# Designing a minibinder for YafP

This site on YafP, a putative N-acetyltransferase from Actinomycetes, poses a problem of mixed chemistry. Acidic and basic groups lie among aromatic and aliphatic side chains, so a binder must cover greasy surface while finding partners for the polar groups it takes out of water.

Target sequence: MILRAYDESDAEATLRVFLRAVRVTASKDYSPEQIAAWGSDDISLDVWAVKRLQTDTVVAVEGDEVLGFSDVDDRGYVDMMFVDPTVTRRGVASALLDHVTRMAREHGAVELTTYASLTARPFFEKHGFVVVEERQPVLRGVSLTNFRMRKPLA

The starting binder, 66 residues with three helices: GMYSFKTEEQREAFKQEQIDGIQRRIASLKKQGDGKSIVKQVSELEALLEKVKNATPEEVVEIYNA

This is the structural model for those sequences.
Amino acid sequence: MILRAYDESDAEATLRVFLRAVRVTASKDYSPEQIAAWGSDDISLDVWAVKRLQTDTVVAVEGDEVLGFSDVDDRGYVDMMFVDPTVTRRGVASALLDHVTRMAREHGAVELTTYASLTARPFFEKHGFVVVEERQPVLRGVSLTNFRMRKPLA
Amino acid sequence: GMYSFKTEEQREAFKQEQIDGIQRRIASLKKQGDGKSIVKQVSELEALLEKVKNATPEEVVEIYNA
Repeated sequence: MILRAYDESDAEATLRVFLRAVRVTASKDYSPEQIAAWGSDDISLDVWAVKRLQTDTVVAVEGDEVLGFSDVDDRGYVDMMFVDPTVTRRGVASALLDHVTRMAREHGAVELTTYASLTARPFFEKHGFVVVEERQPVLRGVSLTNFRMRKPLA
Repeated sequence: GMYSFKTEEQREAFKQEQIDGIQRRIASLKKQGDGKSIVKQVSELEALLEKVKNATPEEVVEIYNA
């Protein structure tokens, strides 16, 4: 497994990983209606791709396959953390988090922040994040629970 | 991620934060060079910037929740 910078040719693979992670892994914690709204078939690949350019996006790869991806902006905000369901217990998410943490420190960030799903919350807590607010975002008319979380950087 | 905000002031701040962030990202990419890939990435981010600038704060939240 190798970590490398995202590039435009990764757009389809990262969207696929996102949709699979939502539909397979997150389905244990959300209703079918919530999963359909979050992992929607209506997500535009073009919009998806340009949002991945706005931040420092990193991909975990094995051969030609993208196993997962994450990101961080220059203030330490982690927007995305998704791993393909077939590799969820191989330390891919931990490796991605370690990498984006280093990028955040290089930018001078003093903390990491994220909006974690019910599914992702235990992973972030294990890595030293704490919940600061429970939230109810509405996606495509459907309310989902997530959590604003933070981790100070020493 | 999935975004929600309780007040119009928070949504206005979110919109401005995205504008500022896109502008900083464009500047950072331009420092890396002017190869074809960089020029294309900058062009796509400039289109996003205009879309965000012309959107209401509520519409910006929808863009980032899409």

Every structure and every change in binding described here is computed, not measured. Each mutant is compared with the parent sequence, meaning the best design so far, and its substitutions are carried forward only if they improve predicted binding.

## Helix 2 and the N-terminal loop

Problem: Is binding gained or reduced with K40R, in the binder's second helix?

Solution: Neither; predicted binding is unchanged. Lysine lies against target E8 and forms a salt bridge with it, and arginine does the same. The two positive side chains appear interchangeable here, and the parent sequence keeps K40.

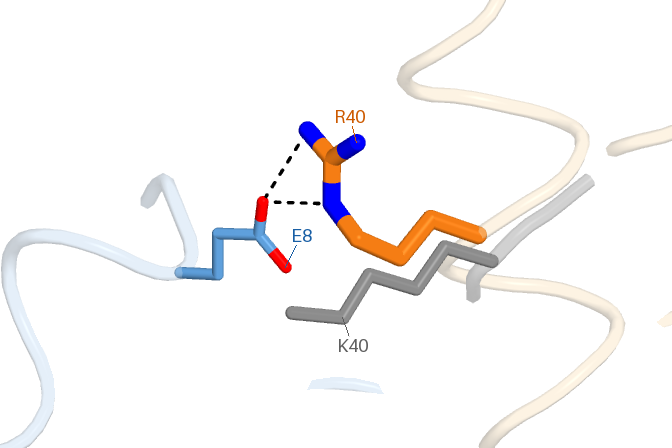
K40R beside target E8, with the old side chain in gray, the new one in orange and the target in blue. Only one of the repeated predictions is pictured each time, with dashes for its possible hydrogen bonds; the text follows the consensus of the predictions, so the two can differ.

Problem: Does Y3M, in the binder's N-terminal loop, affect binding?

Solution: It doesn't appear to in the prediction. Y3 hydrogen bonds to target Y77 and D79 and rests against target Y77 and Y115. Methionine retains only the contact with Y115, suggesting that the tyrosine's hydrogen bonds add little net benefit. Y3 stays.

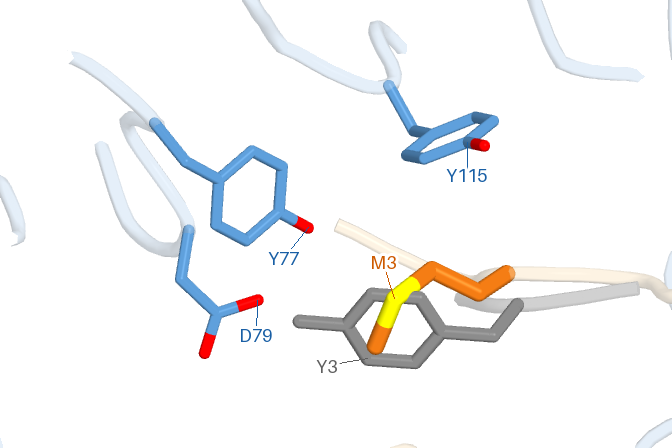
Y3M with target Y77, D79 and Y115.

Problem: Is binding worse or better with S4A, one step along the loop?

Solution: Neither; it is modelled as about the same. The hydrogen bond to target R135 comes from the binder's backbone, so it survives the loss of the hydroxyl. Alanine still touches target P137 and also leans on R135, to no evident advantage. It is not adopted.

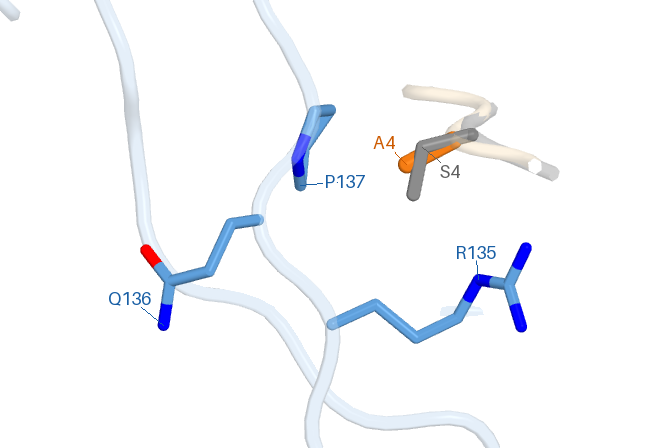
S4A with target R135, Q136 and P137.

## The helical face and the neighbouring loop contacts

Problem: A quick check on R25Y, in the binder's first helix: gain, loss, or wash?

Solution: A large predicted loss. R25 forms a salt bridge with target D56, hydrogen bonds to the backbone of target L53 and T55, and lies along target Q54. Tyrosine covers Q54 through D56 and hydrogen bonds to D56, but carries no charge. Neutral contacts seem a poor replacement for the ion pair, and R25 remains.

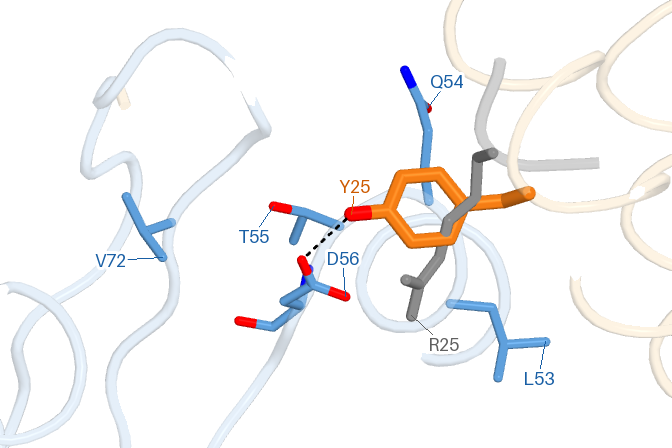
R25Y with target L53, Q54, T55, D56 and V72.

Problem: Is binding gained or reduced when the binder takes Q18N, R24I and K51P together?

Solution: Sharply reduced, by prediction. In helix 1, N18 preserves the hydrogen bond to target Q54, but I24 gives up the salt bridge to target D74. Binder K51 only grazes target V47, yet proline, which lacks a backbone NH, could distort helix 2. Elsewhere, binder G1 loses its backbone pairing with target D79, and binder Y64 trades packing against target K51 for a backbone hydrogen bond. No single substitution can be blamed, and none is kept.

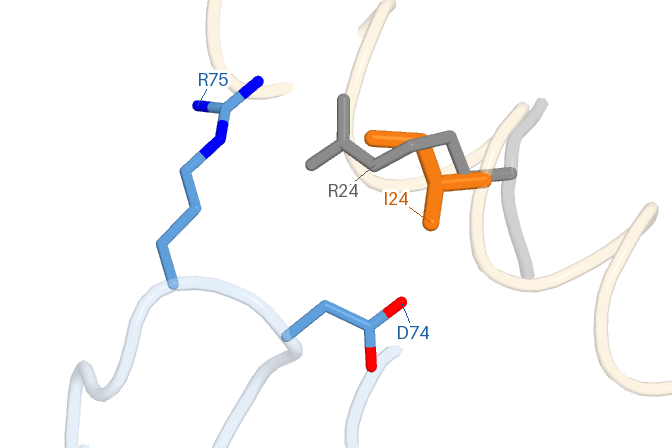
R24I with target D74 and R75.

Problem: Does S4I change how the binder holds the target?

Solution: It seems to: predicted binding weakens. Isoleucine spreads across target R135, Q136 and P137, but the backbone hydrogen bond to R135 disappears. A bulky, beta-branched side chain may keep the loop from the shape that bond requires. The parent sequence stands.

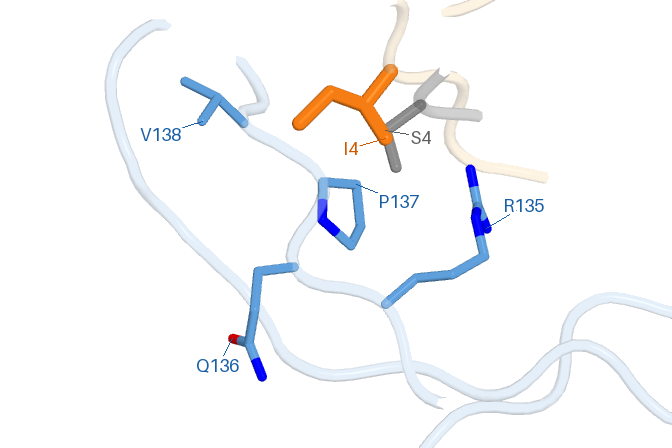
S4I with target R135, Q136, P137 and V138.

Problem: Is binding worse or better with Y64W, in the binder's third helix?

Solution: Far worse, as modelled. Y64 sits against target K51 and Q54 and hydrogen bonds to Q54. Tryptophan keeps only the packing with Q54. Binder Q18 also loses its hydrogen bond to Q54, although binder L48 gains contact there. The larger ring probably upsets the polar arrangement around this glutamine, and Y64 is retained.

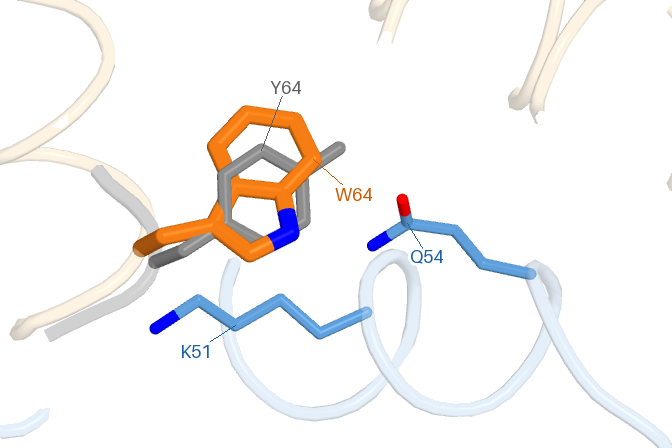
Y64W with target K51 and Q54.

## The N-terminal loop

Problem: How about Y3Q: gain, loss, or wash?

Solution: A predicted wash. Glutamine still hydrogen bonds to target Y77 and touches target Y115. The bond from position 3 to target D79 goes, while the backbone of binder G1 picks up one to Y77. An aromatic ring seems unnecessary here, but with nothing gained, Y3 stays.

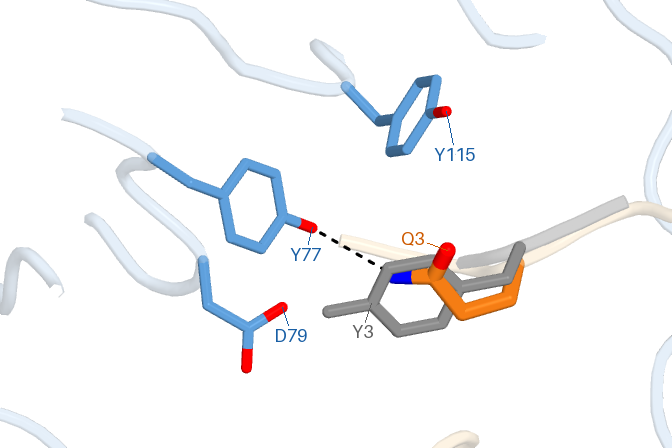
Y3Q with target Y77, D79 and Y115.

Problem: Is binding gained or reduced with M2G?

Solution: Reduced, in the prediction. M2 nestles among target W38, P137, L139, L144 and N146, and its backbone hydrogen bonds to N146. Glycine offers only a backbone bond to target R135, and binder G1 loses its backbone pairing with target D79. Methionine likely anchors the loop by filling this largely hydrophobic pocket, and it remains in place.

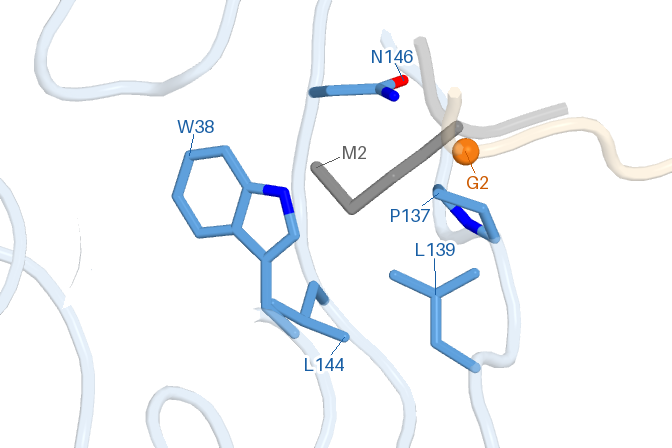
M2G with target W38, P137, L139, L144 and N146.

Problem: Does S4G affect how the binder binds?

Solution: It seems to: predicted binding improves. Glycine gives up serine's contact with target P137 but keeps the backbone hydrogen bond to target R135, and binder M2 now reaches target S117 as well. With alanine neutral and isoleucine harmful, a plausible reading is that glycine's backbone freedom lets the loop seat the methionine better. S4G enters the parent sequence.

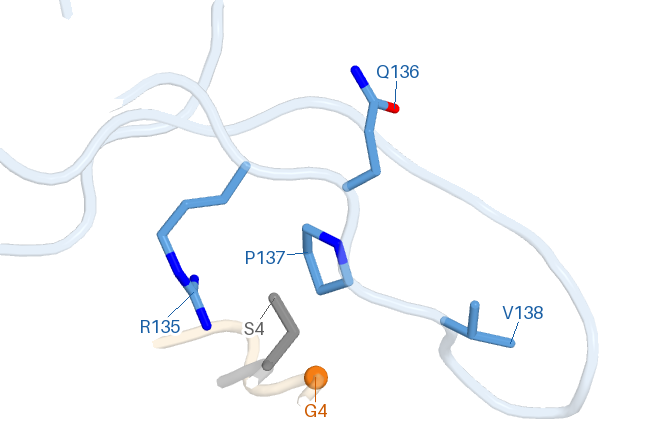
S4G with target R135, Q136, P137 and V138.

Problem: Is binding worse or better with Y3W in this new parent sequence?

Solution: Neither; computed binding holds steady. Tryptophan lies against target Y77 and Y115 but lacks tyrosine's hydrogen bonds to target Y77 and D79. Binder G1 loses its backbone pairing with D79, while the backbone of binder N65 gains a bond to target R140. Contact with Y115 is common to every residue tried here, which may explain the tolerance. Y3 is kept.

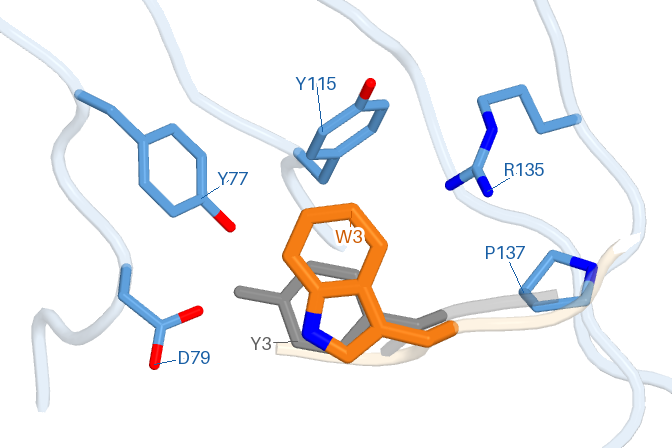
Y3W with target Y77, D79, Y115, R135 and P137.

## The helices around target Q54, D56 and E8

Problem: A quick check on R25H: gain, loss, or wash?

Solution: A predicted loss. Histidine maintains contact with target Q54 and T55 and the hydrogen bond to the backbone of target L53. It loses the bond to T55 and the salt bridge to target D56. Being shorter and mostly uncharged at neutral pH, it is probably a poor partner for that aspartate, and it is not carried forward.

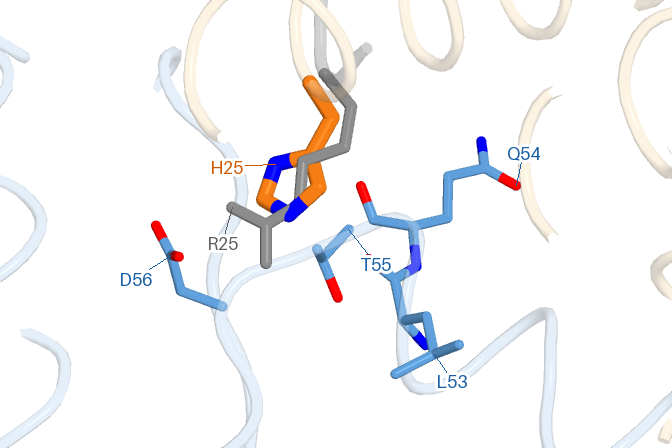
R25H with target L53, Q54, T55 and D56.

Problem: Is binding gained or reduced with R25I?

Solution: Greatly reduced, as computed. Isoleucine touches target Q54 but cannot pair with target D56 or offer side-chain hydrogen bonds. Contacts along helix 2 shift too: binder E44 moves from target L53 to V50, and binder L45 leaves Q54. A short hydrocarbon apparently does not suit this polar spot, so the parent sequence is unchanged.

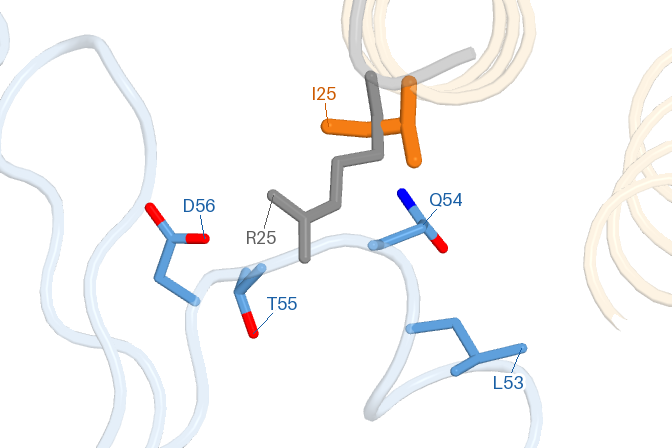
R25I with target L53, Q54, T55 and D56.

Problem: Does Y64L make a difference to binding?

Solution: It seems to: modelled binding weakens. Leucine only brushes target K51 and Q54 and cannot replace tyrosine's hydrogen bond. Binder L48 gains contact with Q54 as binder I22 loses it. Together with the tryptophan mutant, this suggests that tyrosine's shape and hydroxyl supply something hydrophobicity alone does not. Y64 stays.

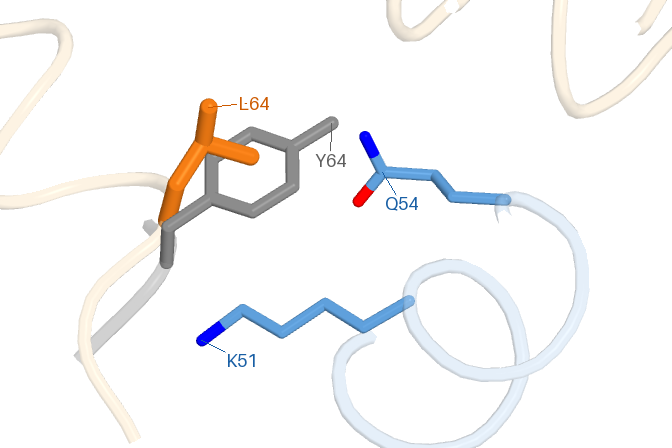
Y64L with target K51 and Q54.

Problem: Is binding worse or better with R25K?

Solution: Neither; it is expected to be about the same. Lysine drops arginine's hydrogen bonds to the backbone of target L53 and T55 but keeps the contact with target Q54 and the salt bridge to target D56. Binder A66 also meets target I43. Since tyrosine, histidine and isoleucine all fare worse, charge looks like the essential feature. The parent sequence retains R25.

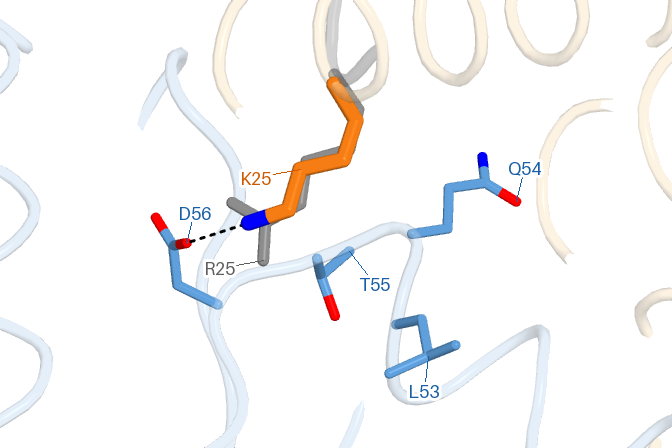
R25K with target L53, Q54, T55 and D56.

Problem: What of G4S, G21S and R25K together: gain, loss, or wash?

Solution: A wash, by prediction. Restoring S4 brings back contact with target P137, and binder M2 no longer reaches target S117. In helix 1, S21 hydrogen bonds to target Q54 where glycine has no lasting contact, while K25 holds the salt bridge to target D56. The new bond may offset the return to serine at position 4, but G21S is not tested alone. The combination is not adopted.

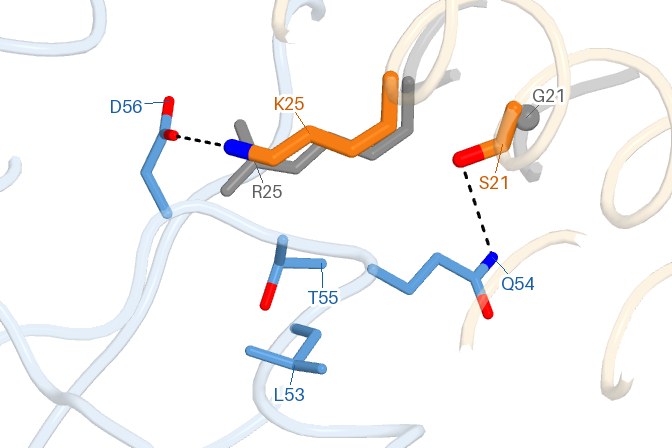
R25K and G21S with target L53, Q54, T55 and D56.

Problem: Is binding gained or reduced with R25K, K40R and E44A together?

Solution: Gained, in the prediction. Binder E44, in helix 2, rests on target L53 but puts a negative charge near target E8. Alanine removes that charge and only skims the surface. R40 makes no salt bridge to E8 in this mutant, while K25 still pairs with target D56. Binder N65 gains a backbone hydrogen bond to target R140, and binder A66 meets target I43. Because R25K and K40R are each neutral alone, relief of repulsion by E44A is a plausible explanation, though no mutant isolates it. All three substitutions are carried forward.

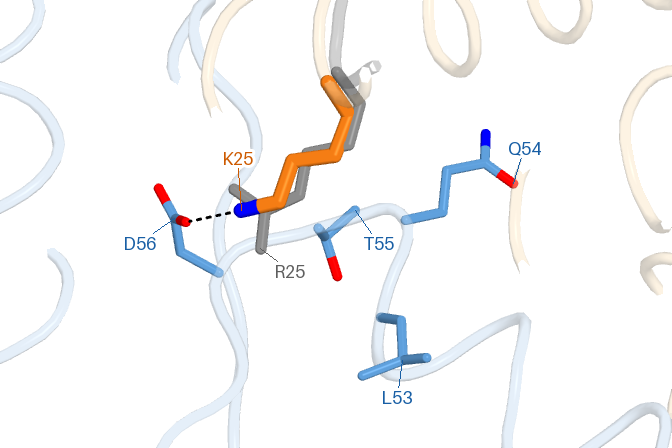
R25K with target L53, Q54, T55 and D56.

## The whole interface

The best design overall carries S4G, R25K, K40R and E44A. It is predicted to bind far better than the starting binder, and its interface is modelled with confidence.

Final sequence: GMYGFKTEEQREAFKQEQIDGIQRKIASLKKQGDGKSIVRQVSALEALLEKVKNATPEEVVEIYNA

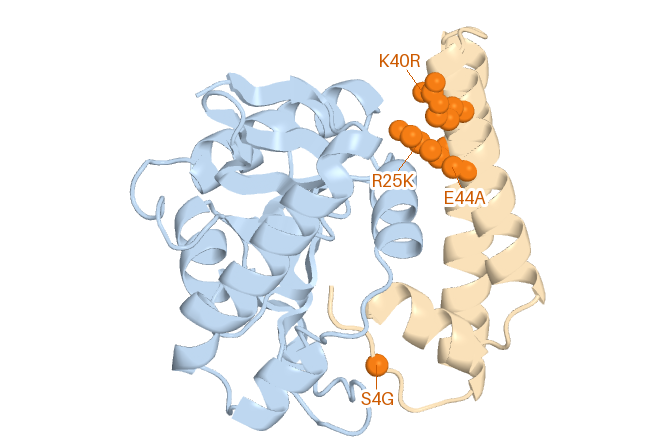
The final complex, with the target in pale blue, the binder in pale orange and the side chains that differ from the start as orange spheres.

In the binder's N-terminal loop, the predictions favor methionine at position 2, filling the pocket around target W38 and L144, and glycine at position 4, with its backbone bonded to target R135. Position 3 is permissive, accepting tyrosine, methionine, glutamine or tryptophan.

On the helices, they favor a long, positive side chain at position 25, either arginine or lysine, to pair with target D56, and tyrosine at position 64 against target K51 and Q54. A small, neutral residue at position 44, near target E8, also appears welcome, although that evidence comes from a combined mutant.

The predictions argue against emptying the methionine pocket, putting branched bulk at position 4, removing the charge at position 25, or exchanging Y64 for tryptophan or leucine. More tentatively, they caution against giving up binder R24's salt bridge to target D74 or placing proline within helix 2.